The target is a thioredoxin-dependent peroxiredoxin from Myxococcia.

Target sequence: MSLGIGQIAPNASGQLPDHSTFTVHGARGRTLVLFFYPKDFTGGCTREVCSFRDAFGELSGEGGARVVGVSRDDVETHKRFIAAHGLQYELVADPAGEMAEAFQVKRLGGLIFQKRVTYVIDAAGVIRGIFHHEFAIDSHVEDVRRCLASLRPTA

Starting minibinder: DIFEMMKKSMKHEKEIYRQLKELGEEAEDEEEIELAEDALDILKQMIEYLEKQGLPSEEEKELHDEALRYYRRMRRLIRRFKRLFRRRQ

Predicted complex (target, then binder):
């Protein structure tokens, strides 16, 4: 069954850069921008993490979202990638592919790199946006921006 | 670098098509349809991205033509697999 807008996001886990456990249900209480990308230190993925870095202040500001990236790279590789590009948000290590499986972004059972998909999950754990862009890398941040704006009450 | 990423993706989508085509009438479950539908979506995204760029080079025109060919091939394969499922129900 495909994941859809309005469903409770699956609870899946991976490791944060400090080796503590990240869980999707543990992230409730704040809007979560959860973006899946293929692999650290590749051209498309570098562009993607930098676009989220450049938008981070806007996305994470007052009443804003937690930004979390996910790939199958290990914690040590993520730490180097974070340092290399000055990322102010977290990358979760998913080496067993548990999060990729739960969020339906695996291809060929993990034999090839996972899809490039961004989820917006609200504070109650409800999926509010699903954005799949393999080549239009900058569209992820653009779609997230619009989705987050739609979640804010009007003044 | 996006164009290089698209060329690598095209190689994967072509290989997926080849494997599914070889299965032919031995394709019997929804996993093969799902694999084909994933490939179709990725080809569609490639086509849309290239068209948005305006096809400024011969290499982009060639990749666009190839993606269109495989998009059509994959669509036909999906329809064939769906007919096979209906016959077996």
């Amino acid at each position: 069954m495909s994941l859809g807008i309005g469903q409770i996001a699956p609870n899946a886990s991976g490791q944060l850069p400090d080796h503590s456990t990240f869980t999707v249900h543990g992230a409730r209480g704040r809007t979560l921008v959860l973006f899946f990308y293929p692999k650290d230190f590749t051209g498309g993925c570098t562009r993607e993490v930098c676009s989220f870095r450049d938008a981070f202040g806007e996305l994470s500001g007052e009443g804003g979202a937690r930004v979390v990236g996910v790939s199958r790279d290990d914690v040590e590789t993520h730490k180097r990638f974070i340092a290399a590009h000055g990322l102010q948000y977290e990358l979760v290590a998913d080496p067993a592919g548990e999060m990729a499986e739960a969020f339906q972004v695996k291809r060929l059972g993990g034999l090839i790199f996972q899809k490039r998909v961004t989820y917006v999950i609200d504070a109650a754990g409800v999926i509010r946006g699903i954005f799949h862009h393999e080549f239009a890398i900058d569209s992820h941040v653009e779609d997230v921006r619009r989705c987050l704006a739609s979640l804010r009450p009007t003044a | 670098d996006i164009f290089e990423m698209m060329k690598k993706s095209m190689k994967h989508e072509k290989e997926i098509y080849r494997q599914l085509k070889e299965l032919g009438e031995e394709a019997e479950d929804e996993e093969e349809i799902e694999l084909a539908e994933d490939a179709l979506d990725i080809l569609k995204q490639m086509i849309e991205y290239l068209e948005k760029q305006g096809l400024p080079s011969e290499e982009e025109k060639e990749l666009h033509d190839e993606a269109l060919r495989y998009y059509r091939r994959m669509r036909r394969l999906i329809r064939r697999f769906k007919r096979l499922f209906r016959r077996r129900q």

All structures and binding effects described here are computed, and none is measured.

## Mutant 1

For H12I+Q45Y+M46I, binding to the target is predicted to be far worse. In the starting design, binder Q45 hydrogen-bonds to the backbone of target H132 and E134 and joins binder M46 against target F135, while binder H12 only grazes target I112. The mutant cannot be placed reliably, so its contacts are unknown. Tyrosine probably cannot reproduce the glutamine's backbone bonds, but any of the mutations may contribute. The starting design remains the incumbent.

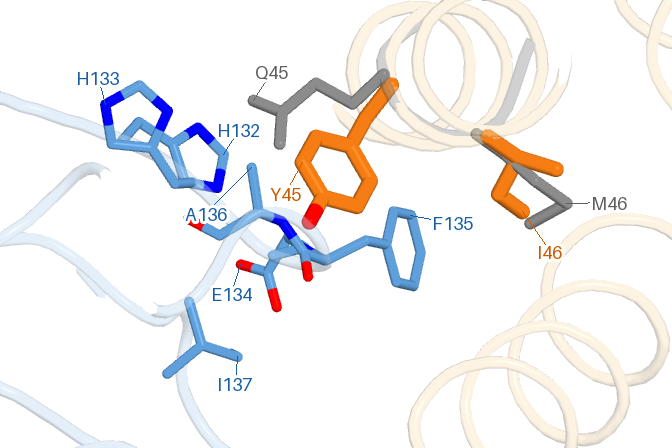
Q45Y and M46I overlaid on the incumbent's pose near target H132 through I137, with old side chains gray, new ones orange and target residues blue. The close-ups each come from a single predicted structure, whose polar contacts are dashed; the description keeps to bonds found in a majority of the models.

## Mutant 2

Against the incumbent, I16G+D41F+Y49F loses heavily on predicted affinity. Binder I16 rests against target L108, which glycine hardly reaches. Binder F41 replaces a hydrogen bond to target H132 with packing, while binder F49 keeps the tyrosine's contacts with target F135 and A136. The changes at 16 and 41 look the likelier causes, and added packing between binder D38 and target K115 does not compensate.

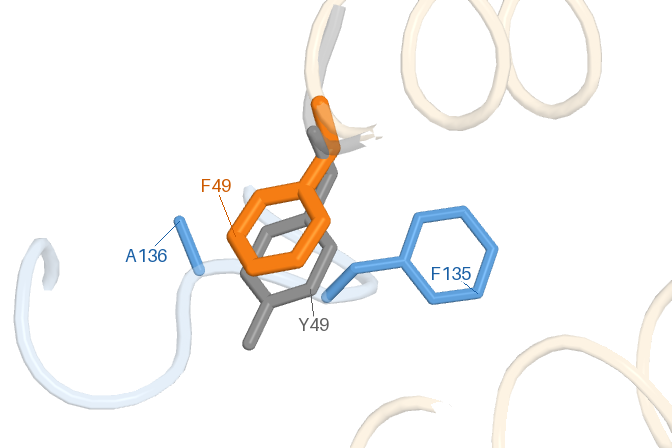
Y49F beside target F135 and A136.

## Mutant 3

With M6I+Q45R+K82L, the binder is expected to bind much less strongly. Binder M6 and Q45 both touch target F135 in the incumbent, whereas binder K82, on helix 3, has no lasting target contact. No dependable pose emerges for the mutant. Disturbing the backbone bonds of Q45 is a plausible cause, though not an isolated one.

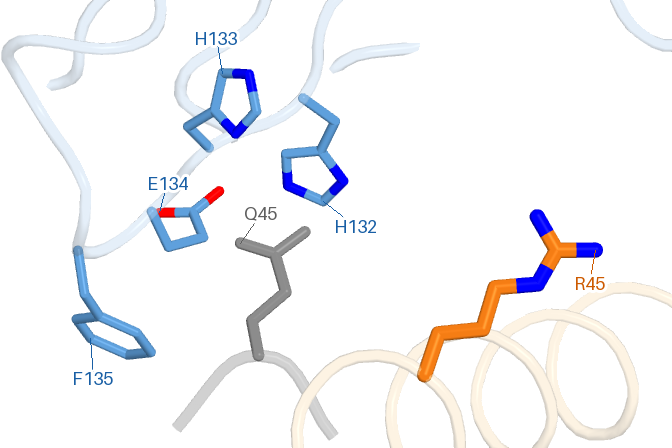
Q45R overlaid on the incumbent's pose near target H132 through F135.

## Mutant 4

For A39E, the modelled interface binds worse. Binder A39, on helix 2, just brushes target R107, and the glutamate forms a salt bridge with it. That new contact does not explain the loss. Since the arginine already pairs with binder E13, another carboxylate may fail to repay the cost of shedding its water.

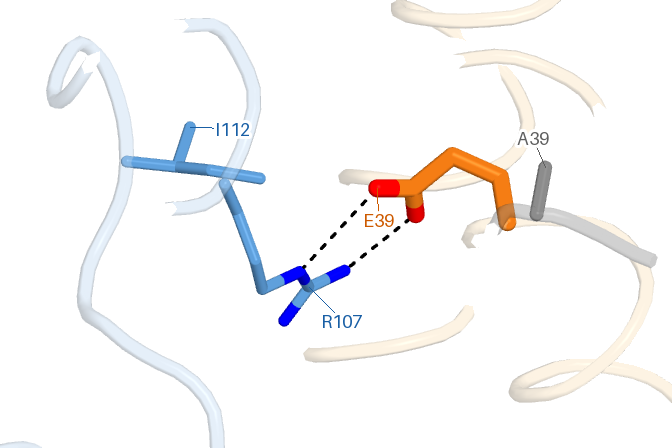
A39E beside target R107 and I112.

## Mutant 5

Against the incumbent, L35E wins on predicted affinity. This helix 2 position lies against target L108 as either leucine or glutamate, and binder I42 gains packing on target E134. Glutamate may suit the site because its methylene groups preserve the contact while its charged tip tolerates water. L35E is carried forward.

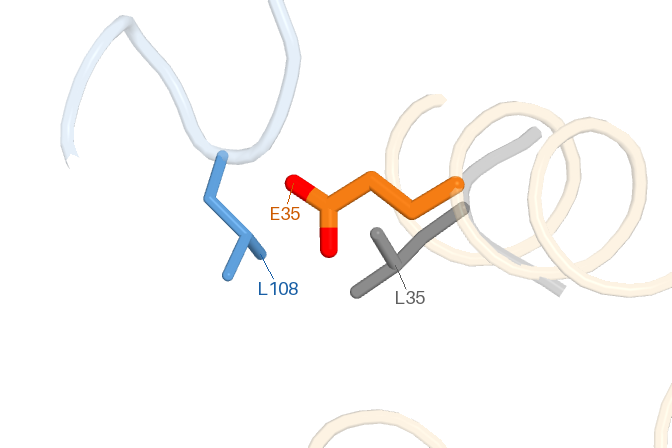
L35E beside target L108.

## Mutant 6

Mutated by S9V+E13Q+L55I, the binder is predicted to hold the target far less strongly. Binder V9 touches target F135 as the serine does, and binder loop position 55 stays out of contact. At binder 13, on helix 1, the salt bridge to target R107 becomes a hydrogen bond. Losing the charge pair probably accounts for part of the drop.

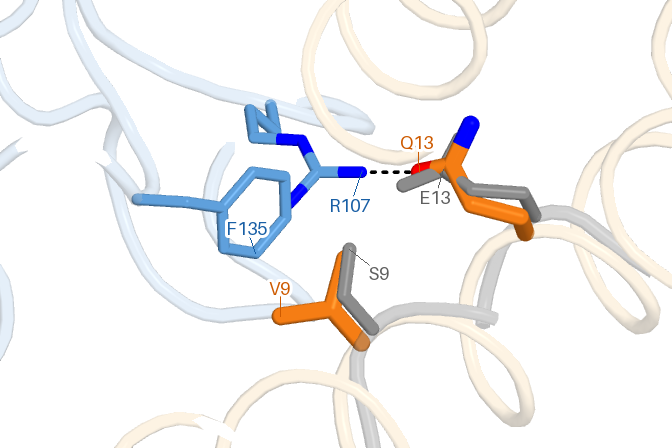
S9V and E13Q beside target R107 and F135.

## Mutant 7

For S9K+I16W+Y49H, computed binding is far worse. In the incumbent, binder S9 and Y49 sit against target F135, and binder I16 against target L108. The mutant has no trustworthy placement. The larger lysine and tryptophan may crowd the binding face of helix 1, but their effects cannot be separated from that of Y49H.

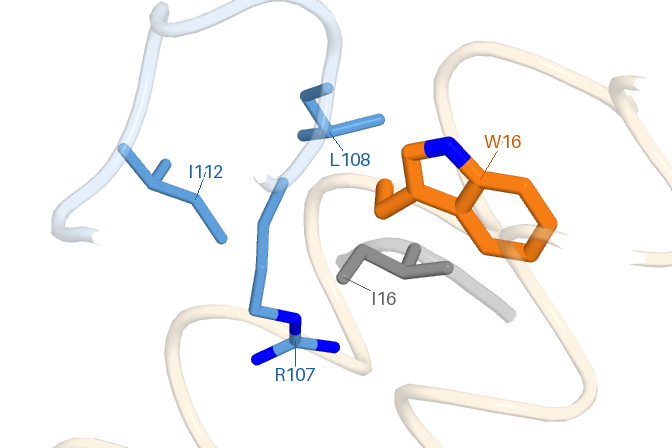
I16W overlaid on the incumbent's pose near target R107, L108 and I112.

## Mutant 8

M6Q+K8E+Q19I beats the incumbent on predicted affinity. All three positions lie on helix 1. Binder Q6 keeps the methionine's packing against target F135, and positions 8 and 19 make no steady target contact before or after. The contacts do not explain the gain, and no single mutation can take the credit. All three join L35E in the new incumbent.

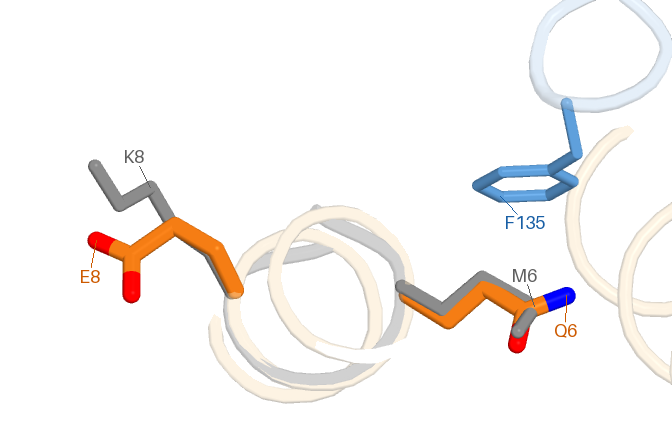
M6Q and K8E, shown with target F135.

## Mutant 9

With E34S+D38E+Q45R, the binder is expected to bind much less strongly. Binder position 34 stays out of contact, and binder E38 keeps the salt bridge to target K115 while also touching target R107. Binder R45 bonds to target H132 but gives up the glutamine's contacts with target E134 and F135. Nearby, binder D41 loses its bond to target H132, and binder I42 comes away from target R107 and F135. The long arginine may be unsettling the middle of helix 2.

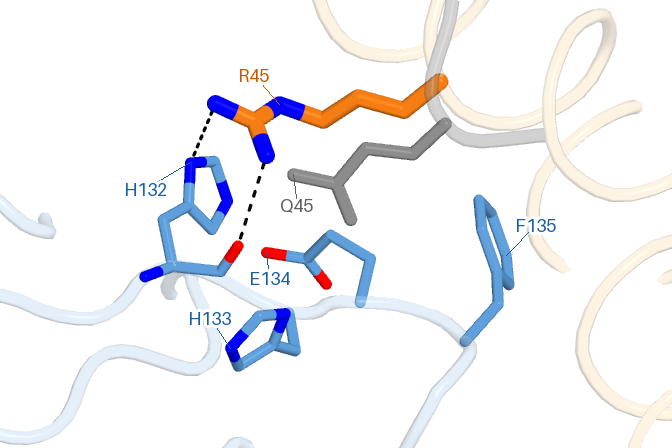
Q45R beside target H132 through F135.

## Mutant 10

For K44R, the modelled interface binds about the same. Neither lysine nor arginine at this helix 2 position holds a contact with the target, and the positive charge is conserved, which fits a neutral result. The incumbent keeps K44.

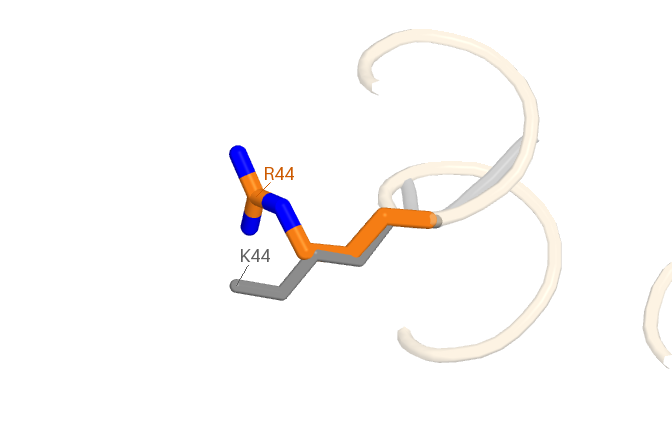
K44R, with no target residue near enough to draw.

## Mutant 11

Against the incumbent, E13M+L50F+L84R loses by a wide margin on predicted affinity. Binder M13 scarcely reaches target R107, so the salt bridge is gone, although binder M5 gains a contact with target I137. Binder positions 50 and 84 remain off the interface. The missing charge pair is the visible suspect, but the other mutations could disturb the binder's own helical packing.

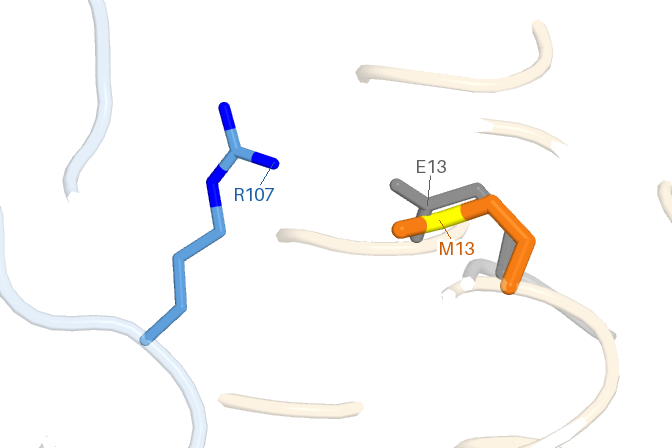
E13M beside target R107.

## Mutant 12

Carrying I42M+M46F+Y49I, the binder is predicted to bind far less strongly. The original residues line successive turns of helix 2 and all meet target F135, with binder I42 also touching target R107, H132 and E134. The mutant yields no reliable pose. Reshaping the whole strip probably spoils a close fit, even though the replacements are hydrophobic.

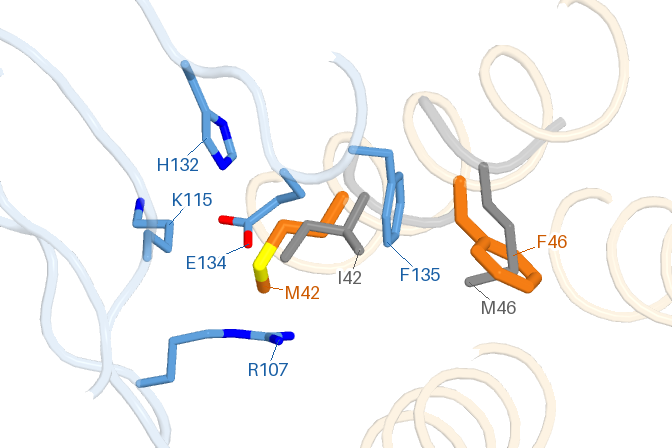
I42M and M46F overlaid on the incumbent's pose near target R107, K115, H132, E134 and F135.

## Mutant 13

For M5L+Q6E+Q45Y, predicted binding is far worse. In the incumbent, binder M5 touches target G44, binder Q6 touches target F135, and binder Q45 bonds to the target backbone. The mutant's placement is too uncertain to give contacts. Mutant 1 shares Q45Y and fares similarly, which casts suspicion on the tyrosine without isolating it.

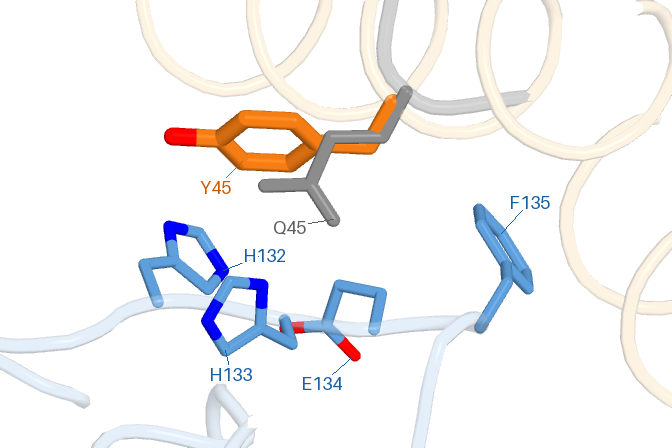
Q45Y, shown with target H132 through F135.

## Mutant 14

I2Y loses to the incumbent on computed affinity. Binder I2, at the start of helix 1, leans on target F135, whereas tyrosine finds no steady contact. Binder M5 shifts from target G44 to F135. The aromatic ring may fit poorly where the compact isoleucine sits, and the methionine's shift apparently does not make up for it.

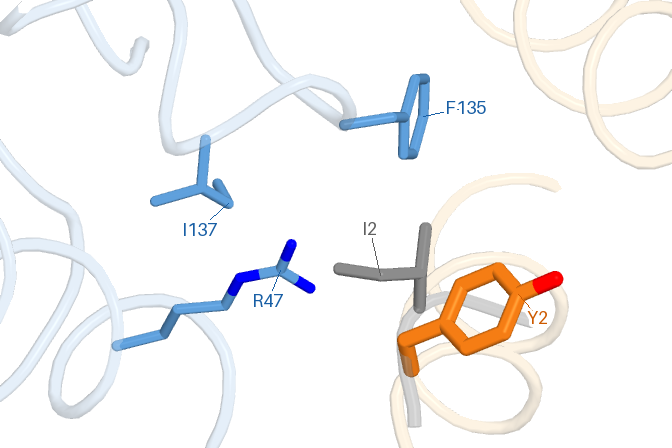
I2Y, shown with target R47, F135 and I137.

## Mutant 15

With E13N, the binder is expected to bind less strongly. The shorter, neutral asparagine makes a hydrogen bond to target R107 in place of the salt bridge. This single mutation isolates binder position 13. Together with the glutamine and methionine in mutants 6 and 11, it suggests that glutamate's charge matters here.

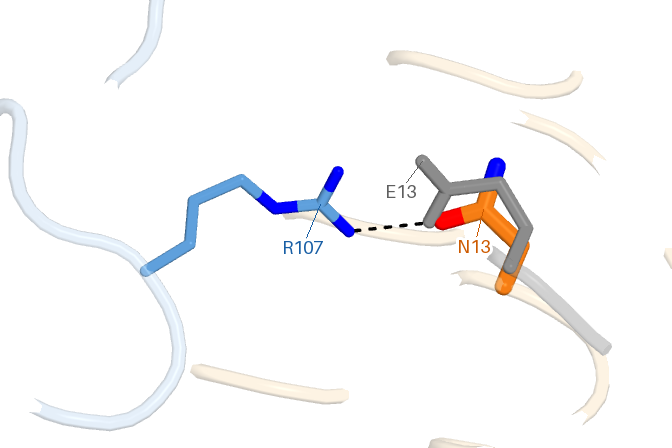
E13N beside target R107.

## Mutant 16

For E35S+A39S+Q45T, modelled binding is far worse. In the incumbent, binder E35 both touches target L108 and hydrogen-bonds to its backbone, binder A39 skims target R107, and binder Q45 bonds to the backbone of target H132 and E134. The mutant settles into no convincing pose. Serine at 35 and threonine at 45 may be too short to reach those backbone groups.

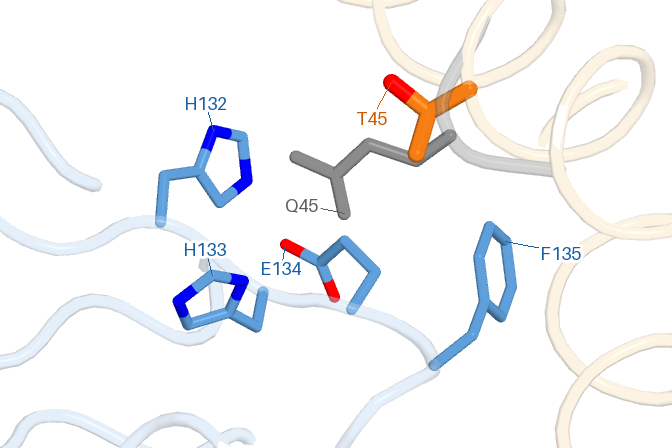
Q45T overlaid on the incumbent's pose near target H132 through F135.

## Final design

The best design is mutant 8, which carries M6Q+K8E+Q19I+L35E. It is predicted to bind far better than the start, and its interface is modelled with confidence.

Final sequence: DIFEMQKESMKHEKEIYRILKELGEEAEDEEEIEEAEDALDILKQMIEYLEKQGLPSEEEKELHDEALRYYRRMRRLIRRFKRLFRRRQ

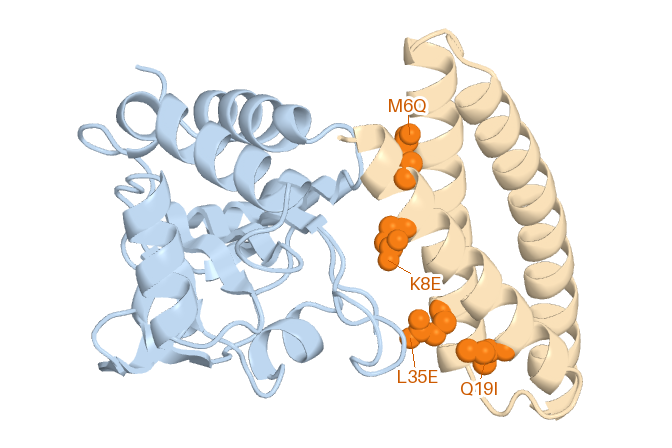
The final complex, with the target pale blue, the binder pale orange and side chains that differ from the start as orange spheres.

## What the target wants

The predictions favor a binder that surrounds target F135 with closely fitting side chains: I2, Q6 and S9 from helix 1, and I42, Q45, M46 and Y49 from helix 2. Glutamine appears well suited to position 45, where its amide also bonds to the target loop's backbone. Every mutant replacing it fares far worse, though each carries other mutations too.

Around this patch, the predictions favor acidic binder residues: E13 for target R107, D38 for target K115, D41 for target H132, and E35 for target L108, which also meets the binder's aliphatic I16. They argue against neutralizing position 13, adding a glutamate at 39, placing tyrosine at 2, or reshaping several residues around target F135 at once. A new contact, even a salt bridge, does not by itself improve predicted binding.